The target is Elongin-B.

Target sequence: NTSQDVFLMIRRHKTTIFTDAKESSTVYELKRIVEGILKRPPEEQRLYKDDQLLEDTKTLGDCGFTSQTARPQAPATVGLALRTA

Starting antibody Fv: VH: EVQLQESGPSLVKPSQTLSLTCSVTGDSVTRFEWSWIRKFPGNKLEYMGYILLGGDTYYHPSLKSRISITRDTSKNQYYLQLNSVTTEDTATYYCARGLLDYWGQGTSVTVSS VL: DIVLTQSPATLSVTPGDSVSLSCRASQSVSSLLHWYQQKSHESPRLLIKYASRRVSGIPSRFSGSGSGTDFTLSINSVETEDFGMYFCQQSATRNPTFGGGTKLEIK

The two are predicted to dock like this:
């Protein structure tokens, strides 16, 4: 296993989801984790780093989440917006 | 289940080097942050330092000149080395997984001539 | 260094009382503040992470609140097993620090 874990706070409004993922995981895979928690499919999710929309095919590492900046004691923030049904 | 256990000497003479081992089972020392914390007489805690997932280390500024934290991934252990100890280093030493959700039972170390 | 000041230093209560423990940081730590319990001859036990998130297995009578510089650990209806030391700890910088602790003791 060559990929490191990154620790994230996925925030929407007043809701925060704490989770970990591999640095090599894609944004789409992170959306699947969110789906398991919020029961909303990836197609309804938009994920952000700061104000930049994250593309499904990019890895979390490509998006700037690394094991040095997304730490267990200081997780990195991912914004979440949900599209209305 | 994650378990941590400290091992090493309980008595060290002043000016010597204190060396402690933390043995980890149920998790990998490469997946989380791994910390050393000590409790002084008088119930005061000090966060001594930690090793990150990628192997980088961070140390308490007052200890930086004499502390080293390392790990051995093949043995799933990480280590504390504290050089040039004095009686002020007498404490109970704990290893812990960062966010400090799993702790060892602690090992009491006395520095005395 | 971020200094965490805990007050009161000692809090004497009767089982069944509800109490609040304070932790004040010398500069903002956002929500990166965590609470621990340590009983005599035991290792510390993480109670609350990220200011308000109770750890799995921690009784619901424990709750945390606050952000920035002022934080509170609340215990509703203290039980006899709750007596001991309580520490706050910040992880907002690469030099994490502990507060000085509050001793919760039986009146």
């Amino acid at each position: 296993n060559t990929s490191q874990d990154v620790f994230l706070m996925i925030r929407r409004h007043k809701t925060t989801i704490f989770t970990d993922a591999k640095e090599s995981s894609t944004v789409y895979e992170l959306k699947r984790i969110v789906e398991g928690i919020l029961k909303r499919p990836p197609e309804e999710q938009r994920l952000y780093k700061d104000d930049q929309l994250l593309e499904d095919t990019k890895t979390l590492g490509d998006c700037g989440f690394t094991s040095q900046t997304a730490r267990p004691q200081a997780p990195a923030t991912v914004g979440l917006a949900l599209r209305t049904a | 289940e994650v378990q941590l256990q400290e091992s090493g000497p309980s008595l060290v003479k002043p000016s010597q080097t204190l060396s402690l081992t933390c043995s980890v089972t149920g998790d990998s020392v490469t997946r989380f942050e791994w910390s050393w914390i000590r409790k002084f007489p008088g119930n005061k805690l000090e966060y001594m330092g930690y090793i990150l997932l990628g192997g980088d280390t961070y140390y308490h500024p007052s200890l930086k000149s004499r502390i080293s934290i390392t790990r051995d991934t093949s043995k799933n252990q990480y280590y504390l080395q504290l050089n040039s100890v004095t009686t002020e280093d007498t404490a109970t030493y704990y290893c812990a997984r960062g966010l400090l959700d799993y702790w060892g039972q602690g090992t009491s170390v006395t520095v005395s001539s | 260094d971020i200094v965490l000041t805990q007050s009161p230093a000692t809090l004497s209560v009767t089982p069944g009382d509800s109490v609040s423990l304070s932790c004040r940081a010398s500069q903002s730590v956002s929500s990166l503040l965590h609470w621990y319990q340590q009983k005599s001859h035991e290792s510390p036990r993480l109670l609350i992470k990220y200011a308000s998130r109770r750890v799995s297995g921690i009784p619901s009578r424990f709750s945390g609140s606050g952000s920035g510089t002022d934080f509170t650990l609340s215990i509703n209806s203290v039980e006899t097993e709750d007596f001991g030391m309580y520490f706050c700890q910040q992880s907002a910088t690469r030099n994490p620090t502990f507060g000085g602790g509050t001793k919760l003791e039986i009146k």

All structures here are computer models, and every effect on binding is predicted from them rather than measured.

The first trial is H:E33->D in CDR-H1 (H: and L: mark the antibody's heavy and light chains, target residues have no prefix, and each chain is numbered sequentially). Computed binding falls sharply against the reference, the best design so far, which for now is the starting one. The glutamate lies against R71 and P72 in a target loop and forms a salt bridge with R71. Aspartate keeps the charge but is one methylene shorter, and the complex can no longer be modelled reliably, so reach probably matters.

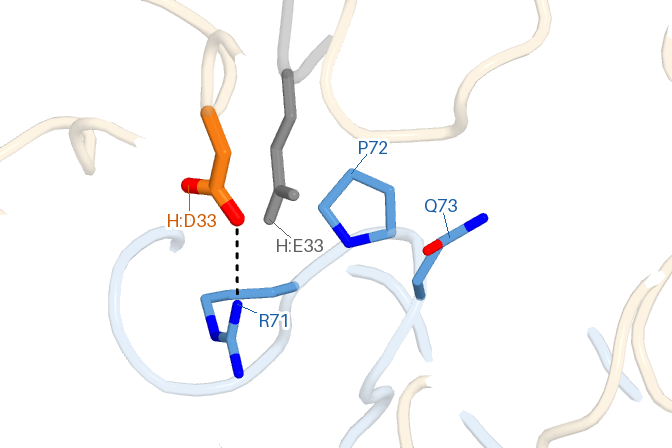
H:E33->D with the old side chain in gray, the new one in orange, and target residues R71, P72 and Q73 in blue. Only one of the repeated predictions is pictured each time, with dashes for its possible hydrogen bonds; the text counts only contacts that most of the models share.

With H:L52->V in CDR-H2, computed binding stays about level. Leucine rests against R71, while the shorter valine finds no consistent partner, which suggests that this contact is worth little. The reference keeps its leucine.

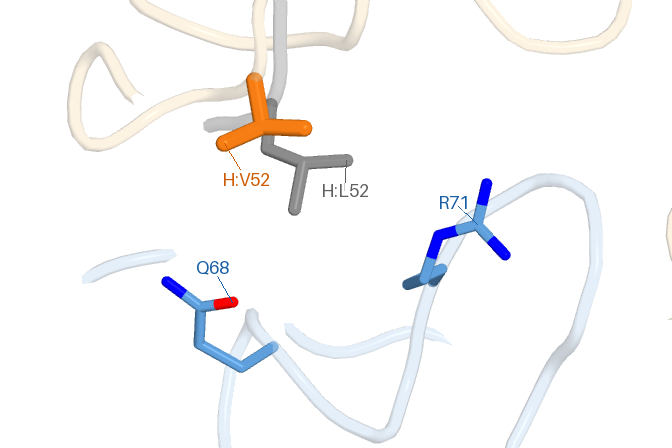
H:L52->V with target residues Q68 and R71.

H:E33->R sends computed binding far down. The acid that pairs with R71 becomes a second positive charge, and no dependable binding arrangement emerges. Repulsion in place of a salt bridge is the likely cause.

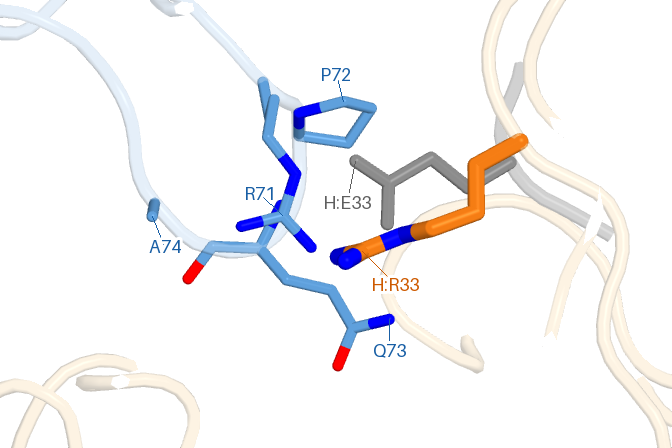
H:E33->R laid onto the earlier design's pose, with target residues R71, P72, Q73 and A74.

The CDR-H1 pair H:R31->N + H:E33->D lowers computed binding. In the reference, H:R31 forms a salt bridge with D5 but also sits near the like-charged K22, so a neutral asparagine should remove both an attraction and a repulsion. The drop is smaller than with H:E33->D alone, but neither variant yields a trustworthy structure to explain the difference.

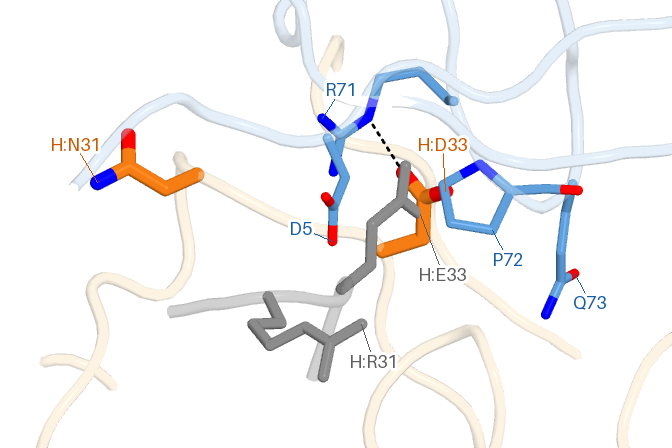
H:R31->N + H:E33->D with target residues D5, R71, P72 and Q73.

Next comes H:L53->T + L:S91->G, in CDR-H2 and CDR-L3, and computed binding goes up. Where leucine only leans on S67, threonine also hydrogen-bonds to it and contacts Q4, as suits a small hydroxyl side chain facing polar loops. The H:T30 backbone gains a hydrogen bond to Q4, while H:F32 loses contact with F7. On the light chain, glycine gives up serine's close contact with Q73 and its hydrogen bond to that residue's backbone, and merely grazes R71, Q73 and A74. Neither substitution can be credited alone, and both enter the new reference.

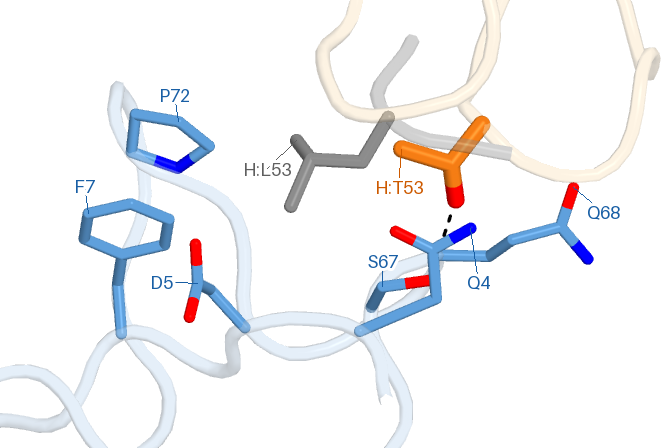
H:L53->T with target residues Q4, D5, F7, S67, Q68 and P72.

In CDR-L2, L:Y50->V brings a steep fall in computed binding. The tyrosine lies against F18, P72 and P75 and hydrogen-bonds to the P72 backbone. Valine presumably cannot cover that aromatic and proline-rich surface, and it has no hydroxyl. The variant cannot be placed on the target with any certainty.

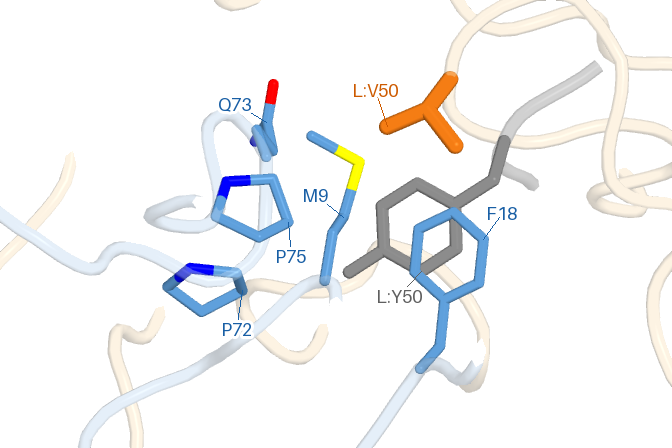
L:Y50->V with target residues M9, F18, P72, Q73 and P75.

Combining H:L52->F + L:Q89->H, in CDR-H2 and CDR-L3, takes computed binding far down. Phenylalanine contacts Q68, as leucine does in the current reference, and histidine retains glutamine's hydrogen bond to Q73. Elsewhere, H:T53 replaces H:T30 in bonding to Q4, H:D56 bonds to Q68, and H:F32 returns to F7. These contacts do not explain the loss, and either substitution could be responsible.

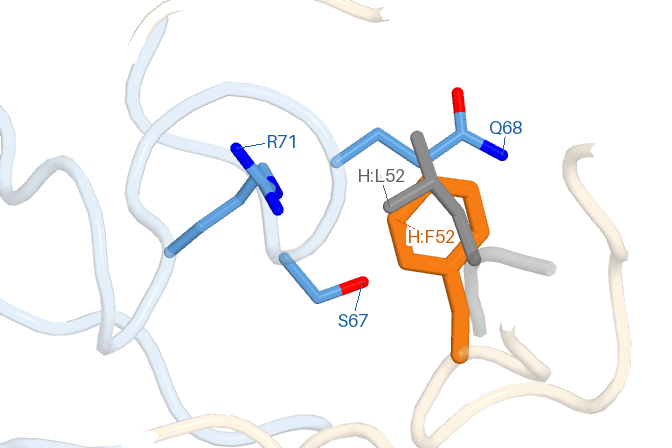
H:L52->F with target residues S67, Q68 and R71.

With L:G91->D, computed binding drops heavily. Glycine sits just at the edge of R71, Q73 and A74, and the aspartate variant gives no reliable complex. Since both serine and glycine can be accommodated, the space beside this loop may be too tight or too enclosed for a carboxylate.

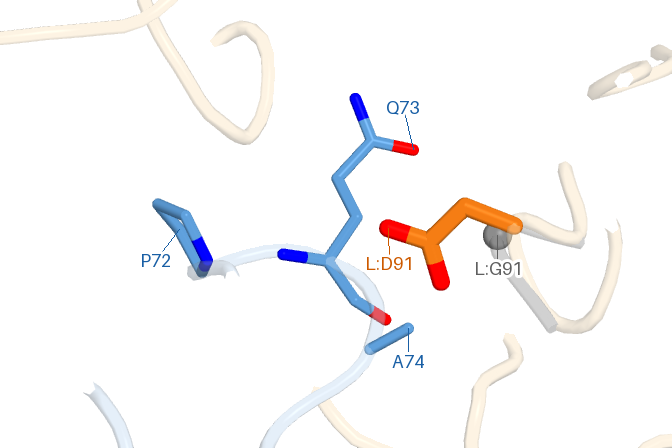
L:G91->D laid onto the earlier design's pose, with target residues P72, Q73 and A74.

H:L100->Y, in CDR-H3, moves computed binding down. Both side chains only brush Q73, so the effect is probably indirect. The framework residue H:Y47 loses its hydrogen bond to Q73, while H:Y50 gains one to R71 and H:F32 meets F7. The larger ring may disturb how the antibody fits around Q73.

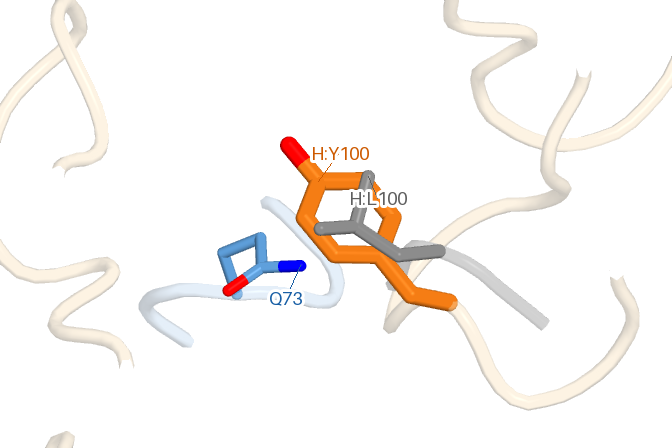
H:L100->Y with target residue Q73.

L:Y50->F removes a single hydroxyl, and computed binding declines. The ring still covers F18 and P75, but the contact with P72 and the hydrogen bond to its backbone are gone. Across the interface, H:T30 lets go of Q4 and H:T53 no longer sits snugly on S67, though H:F32 regains F7. Phenylalanine costs less than valine, suggesting that ring and hydroxyl each contribute.

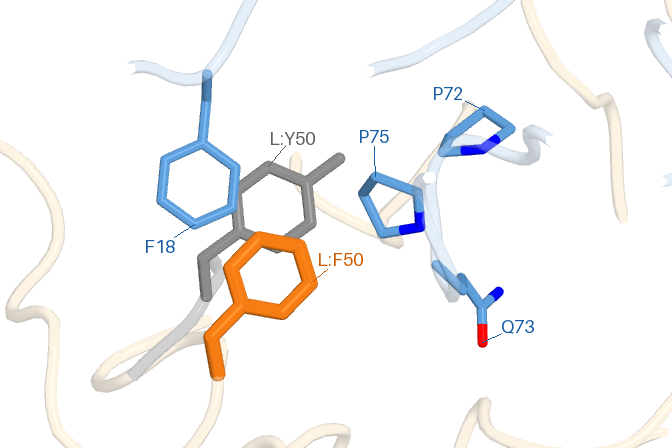
L:Y50->F with target residues F18, P72, Q73 and P75.

In CDR-L1, L:S31->D reduces computed binding. Serine only skims M9 and F18, whereas aspartate makes a new salt bridge with R11. The heavy chain again trades the H:T30 bond to Q4 and the fit of H:T53 on S67 for the H:F32 contact with F7. The bridge may not repay those shifts, or the cost of stripping water from a charge beside nonpolar residues.

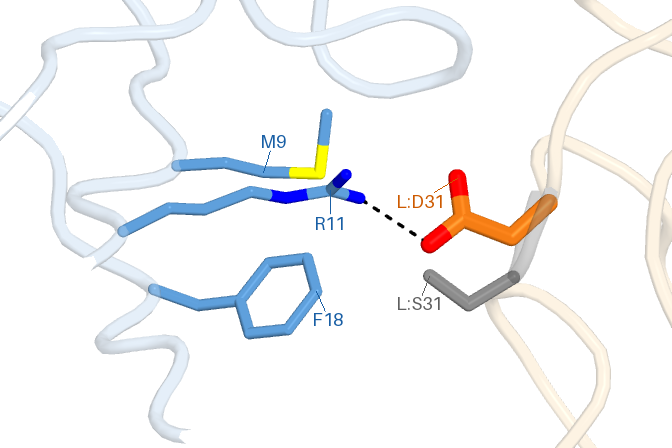
L:S31->D with target residues M9, R11 and F18.

After L:P96->I in CDR-L3, computed binding is down. Isoleucine presses on Q73, which proline scarcely reaches. L:H34 gains a hydrogen bond to Q73, and H:F32 meets F7 and P72. Against that, H:Y47 loses its bond to Q73, H:T30 its bond to Q4, and H:T53 its close fit on S67. The added bulk appears to rearrange the interface at a net cost.

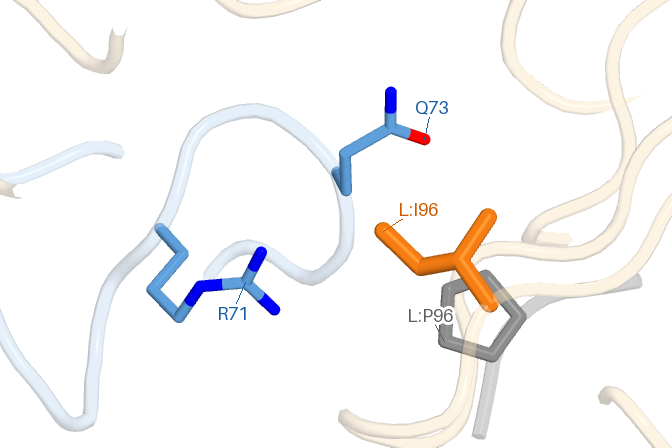
L:P96->I with target residues R71 and Q73.

L:R53->Q, in CDR-L2, raises computed binding and joins the reference. Both side chains lie against F18 on a target strand, so the contacts do not account for the gain. One possibility is that glutamine preserves that contact while shedding an unhelpful positive charge.

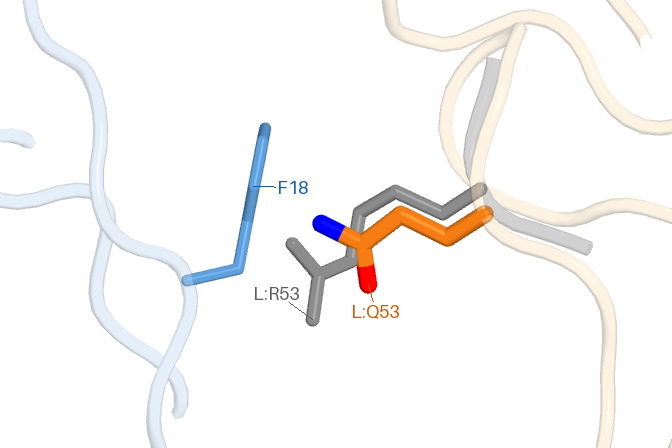
L:R53->Q with target residue F18.

With H:L99->G in CDR-H3, computed binding goes up. Leucine's side chain rests on P72 and Q73, whereas glycine hydrogen-bonds to Q73 through its backbone. H:Y47 and the H:G98 backbone lose their bonds to Q73, but L:H34 closes against it, H:F32 recovers F7, and L:L32 shifts from A74 to P75. Removing the side chain plausibly lets the target loop settle better between the chains. This substitution is carried forward.

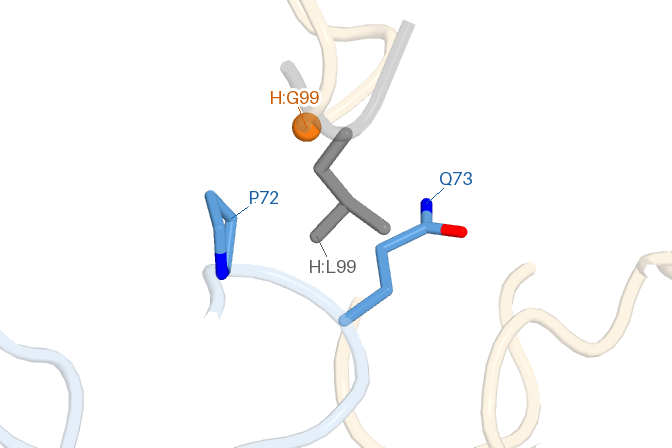
H:L99->G with target residues P72 and Q73.

H:E33->R is tried again on this updated reference, and computed binding plunges. Glutamate still lies against R71 and P72 and pairs with the R71 charge, and arginine again leaves the complex without a credible model. The intervening substitutions have apparently not relaxed the need for an acid here.

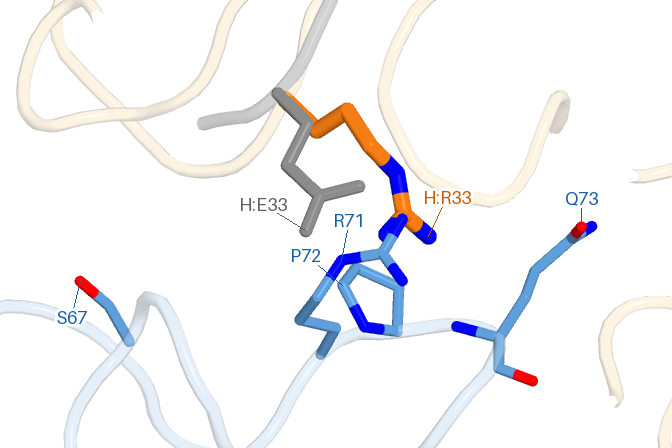
H:E33->R laid onto the earlier design's pose, with target residues S67, R71, P72 and Q73.

H:L100->V produces a large fall in computed binding. Valine, like leucine, hardly reaches Q73, but its surroundings change. The backbone bond to Q73 moves from H:G99 back to H:G98, L:H34 withdraws from Q73, L:L32 exchanges F18 for A74, and L:R94 approaches the like-charged R71. With both a larger and a smaller residue faring worse, leucine probably supports the shape of CDR-H3.

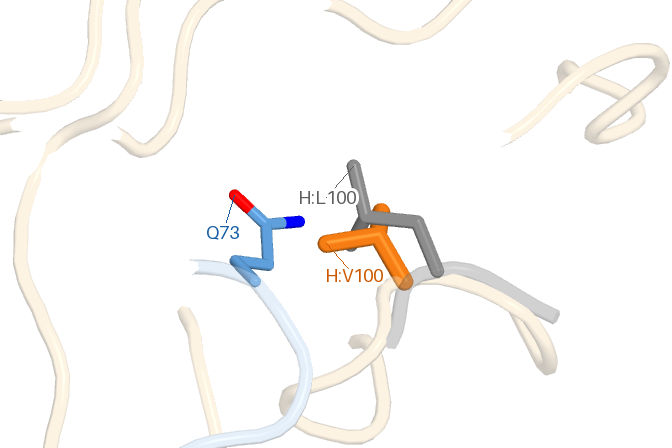
H:L100->V with target residue Q73.

H:L52->T leaves computed binding essentially unchanged. Leucine's contact, with R71 in this reference, gives way to a hydrogen bond from threonine to Q68. H:Y50 bonds to R71 and L:R94 to the Q68 backbone, but L:R94 also nears the R71 charge, H:E33 loses P72, and L:S31 loses F18. Gains and losses seem to cancel, and the reference stands.

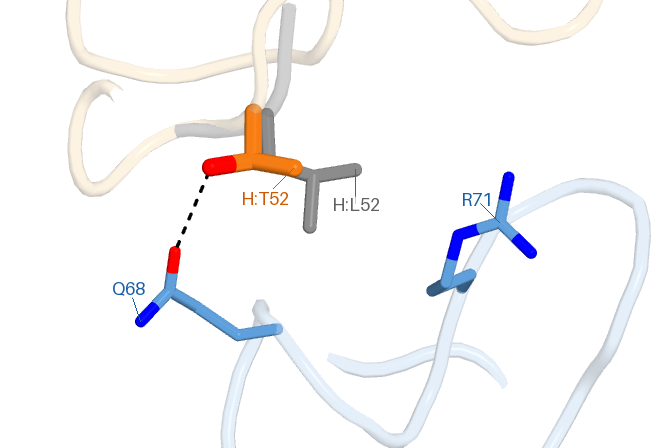
H:L52->T with target residues Q68 and R71.

The best design overall carries H:L53->T + H:L99->G + L:R53->Q + L:S91->G. Its computed binding is far above that of the start, and its interface is modelled with confidence.

Final design: VH: EVQLQESGPSLVKPSQTLSLTCSVTGDSVTRFEWSWIRKFPGNKLEYMGYILTGGDTYYHPSLKSRISITRDTSKNQYYLQLNSVTTEDTATYYCARGGLDYWGQGTSVTVSS VL: DIVLTQSPATLSVTPGDSVSLSCRASQSVSSLLHWYQQKSHESPRLLIKYASQRVSGIPSRFSGSGSGTDFTLSINSVETEDFGMYFCQQGATRNPTFGGGTKLEIK

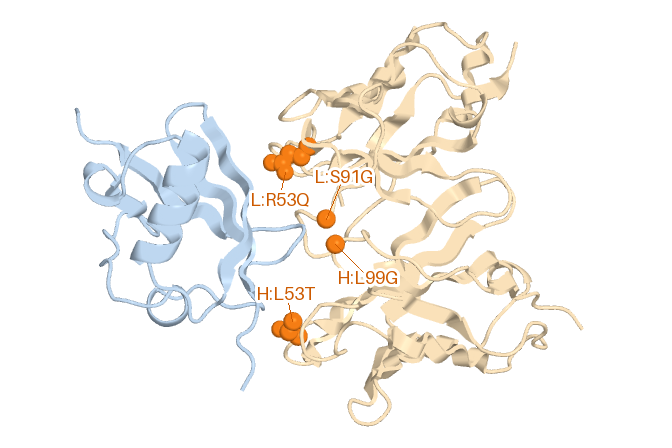
The whole final complex, with the target in pale blue, the binder in pale orange, and side chains that differ from the start as orange spheres.

The predictions favor a binder that holds the target's R71 to P75 loop with both chains. Two side chains stand out: glutamate at H:33, with the charge and length to pair with R71, and tyrosine at L:50, with a ring for F18 and a hydroxyl for the P72 backbone. Around Q73 they favor room and polar partners. Glycine at H:99 offers its backbone, L:Y36 and L:Q89 add hydrogen bonds, and L:H34 lies alongside, while leucine is preferred at H:100 despite making almost no contact.

Toward the edges, neutral glutamine is favored over arginine at L:53, where it meets F18 together with L:S31 and L:L32. Threonine at H:53, bonded to S67, and glycine at L:91 are supported only as a pair. H:R31 pairs with D5 and H:F32 covers F7 and P72, though neither is substituted on its own. H:52 is tolerant, accepting leucine, valine or threonine about equally.

The predictions argue against shortening or reversing the acid at H:33, trimming the tyrosine at L:50, placing aspartate at L:31 or L:91, putting isoleucine at L:96, or resizing H:100, and against the combination H:L52->F + L:Q89->H. On this target, a new salt bridge or closer contact can come with lower computed binding, so each has to be weighed against what shifts elsewhere in the interface.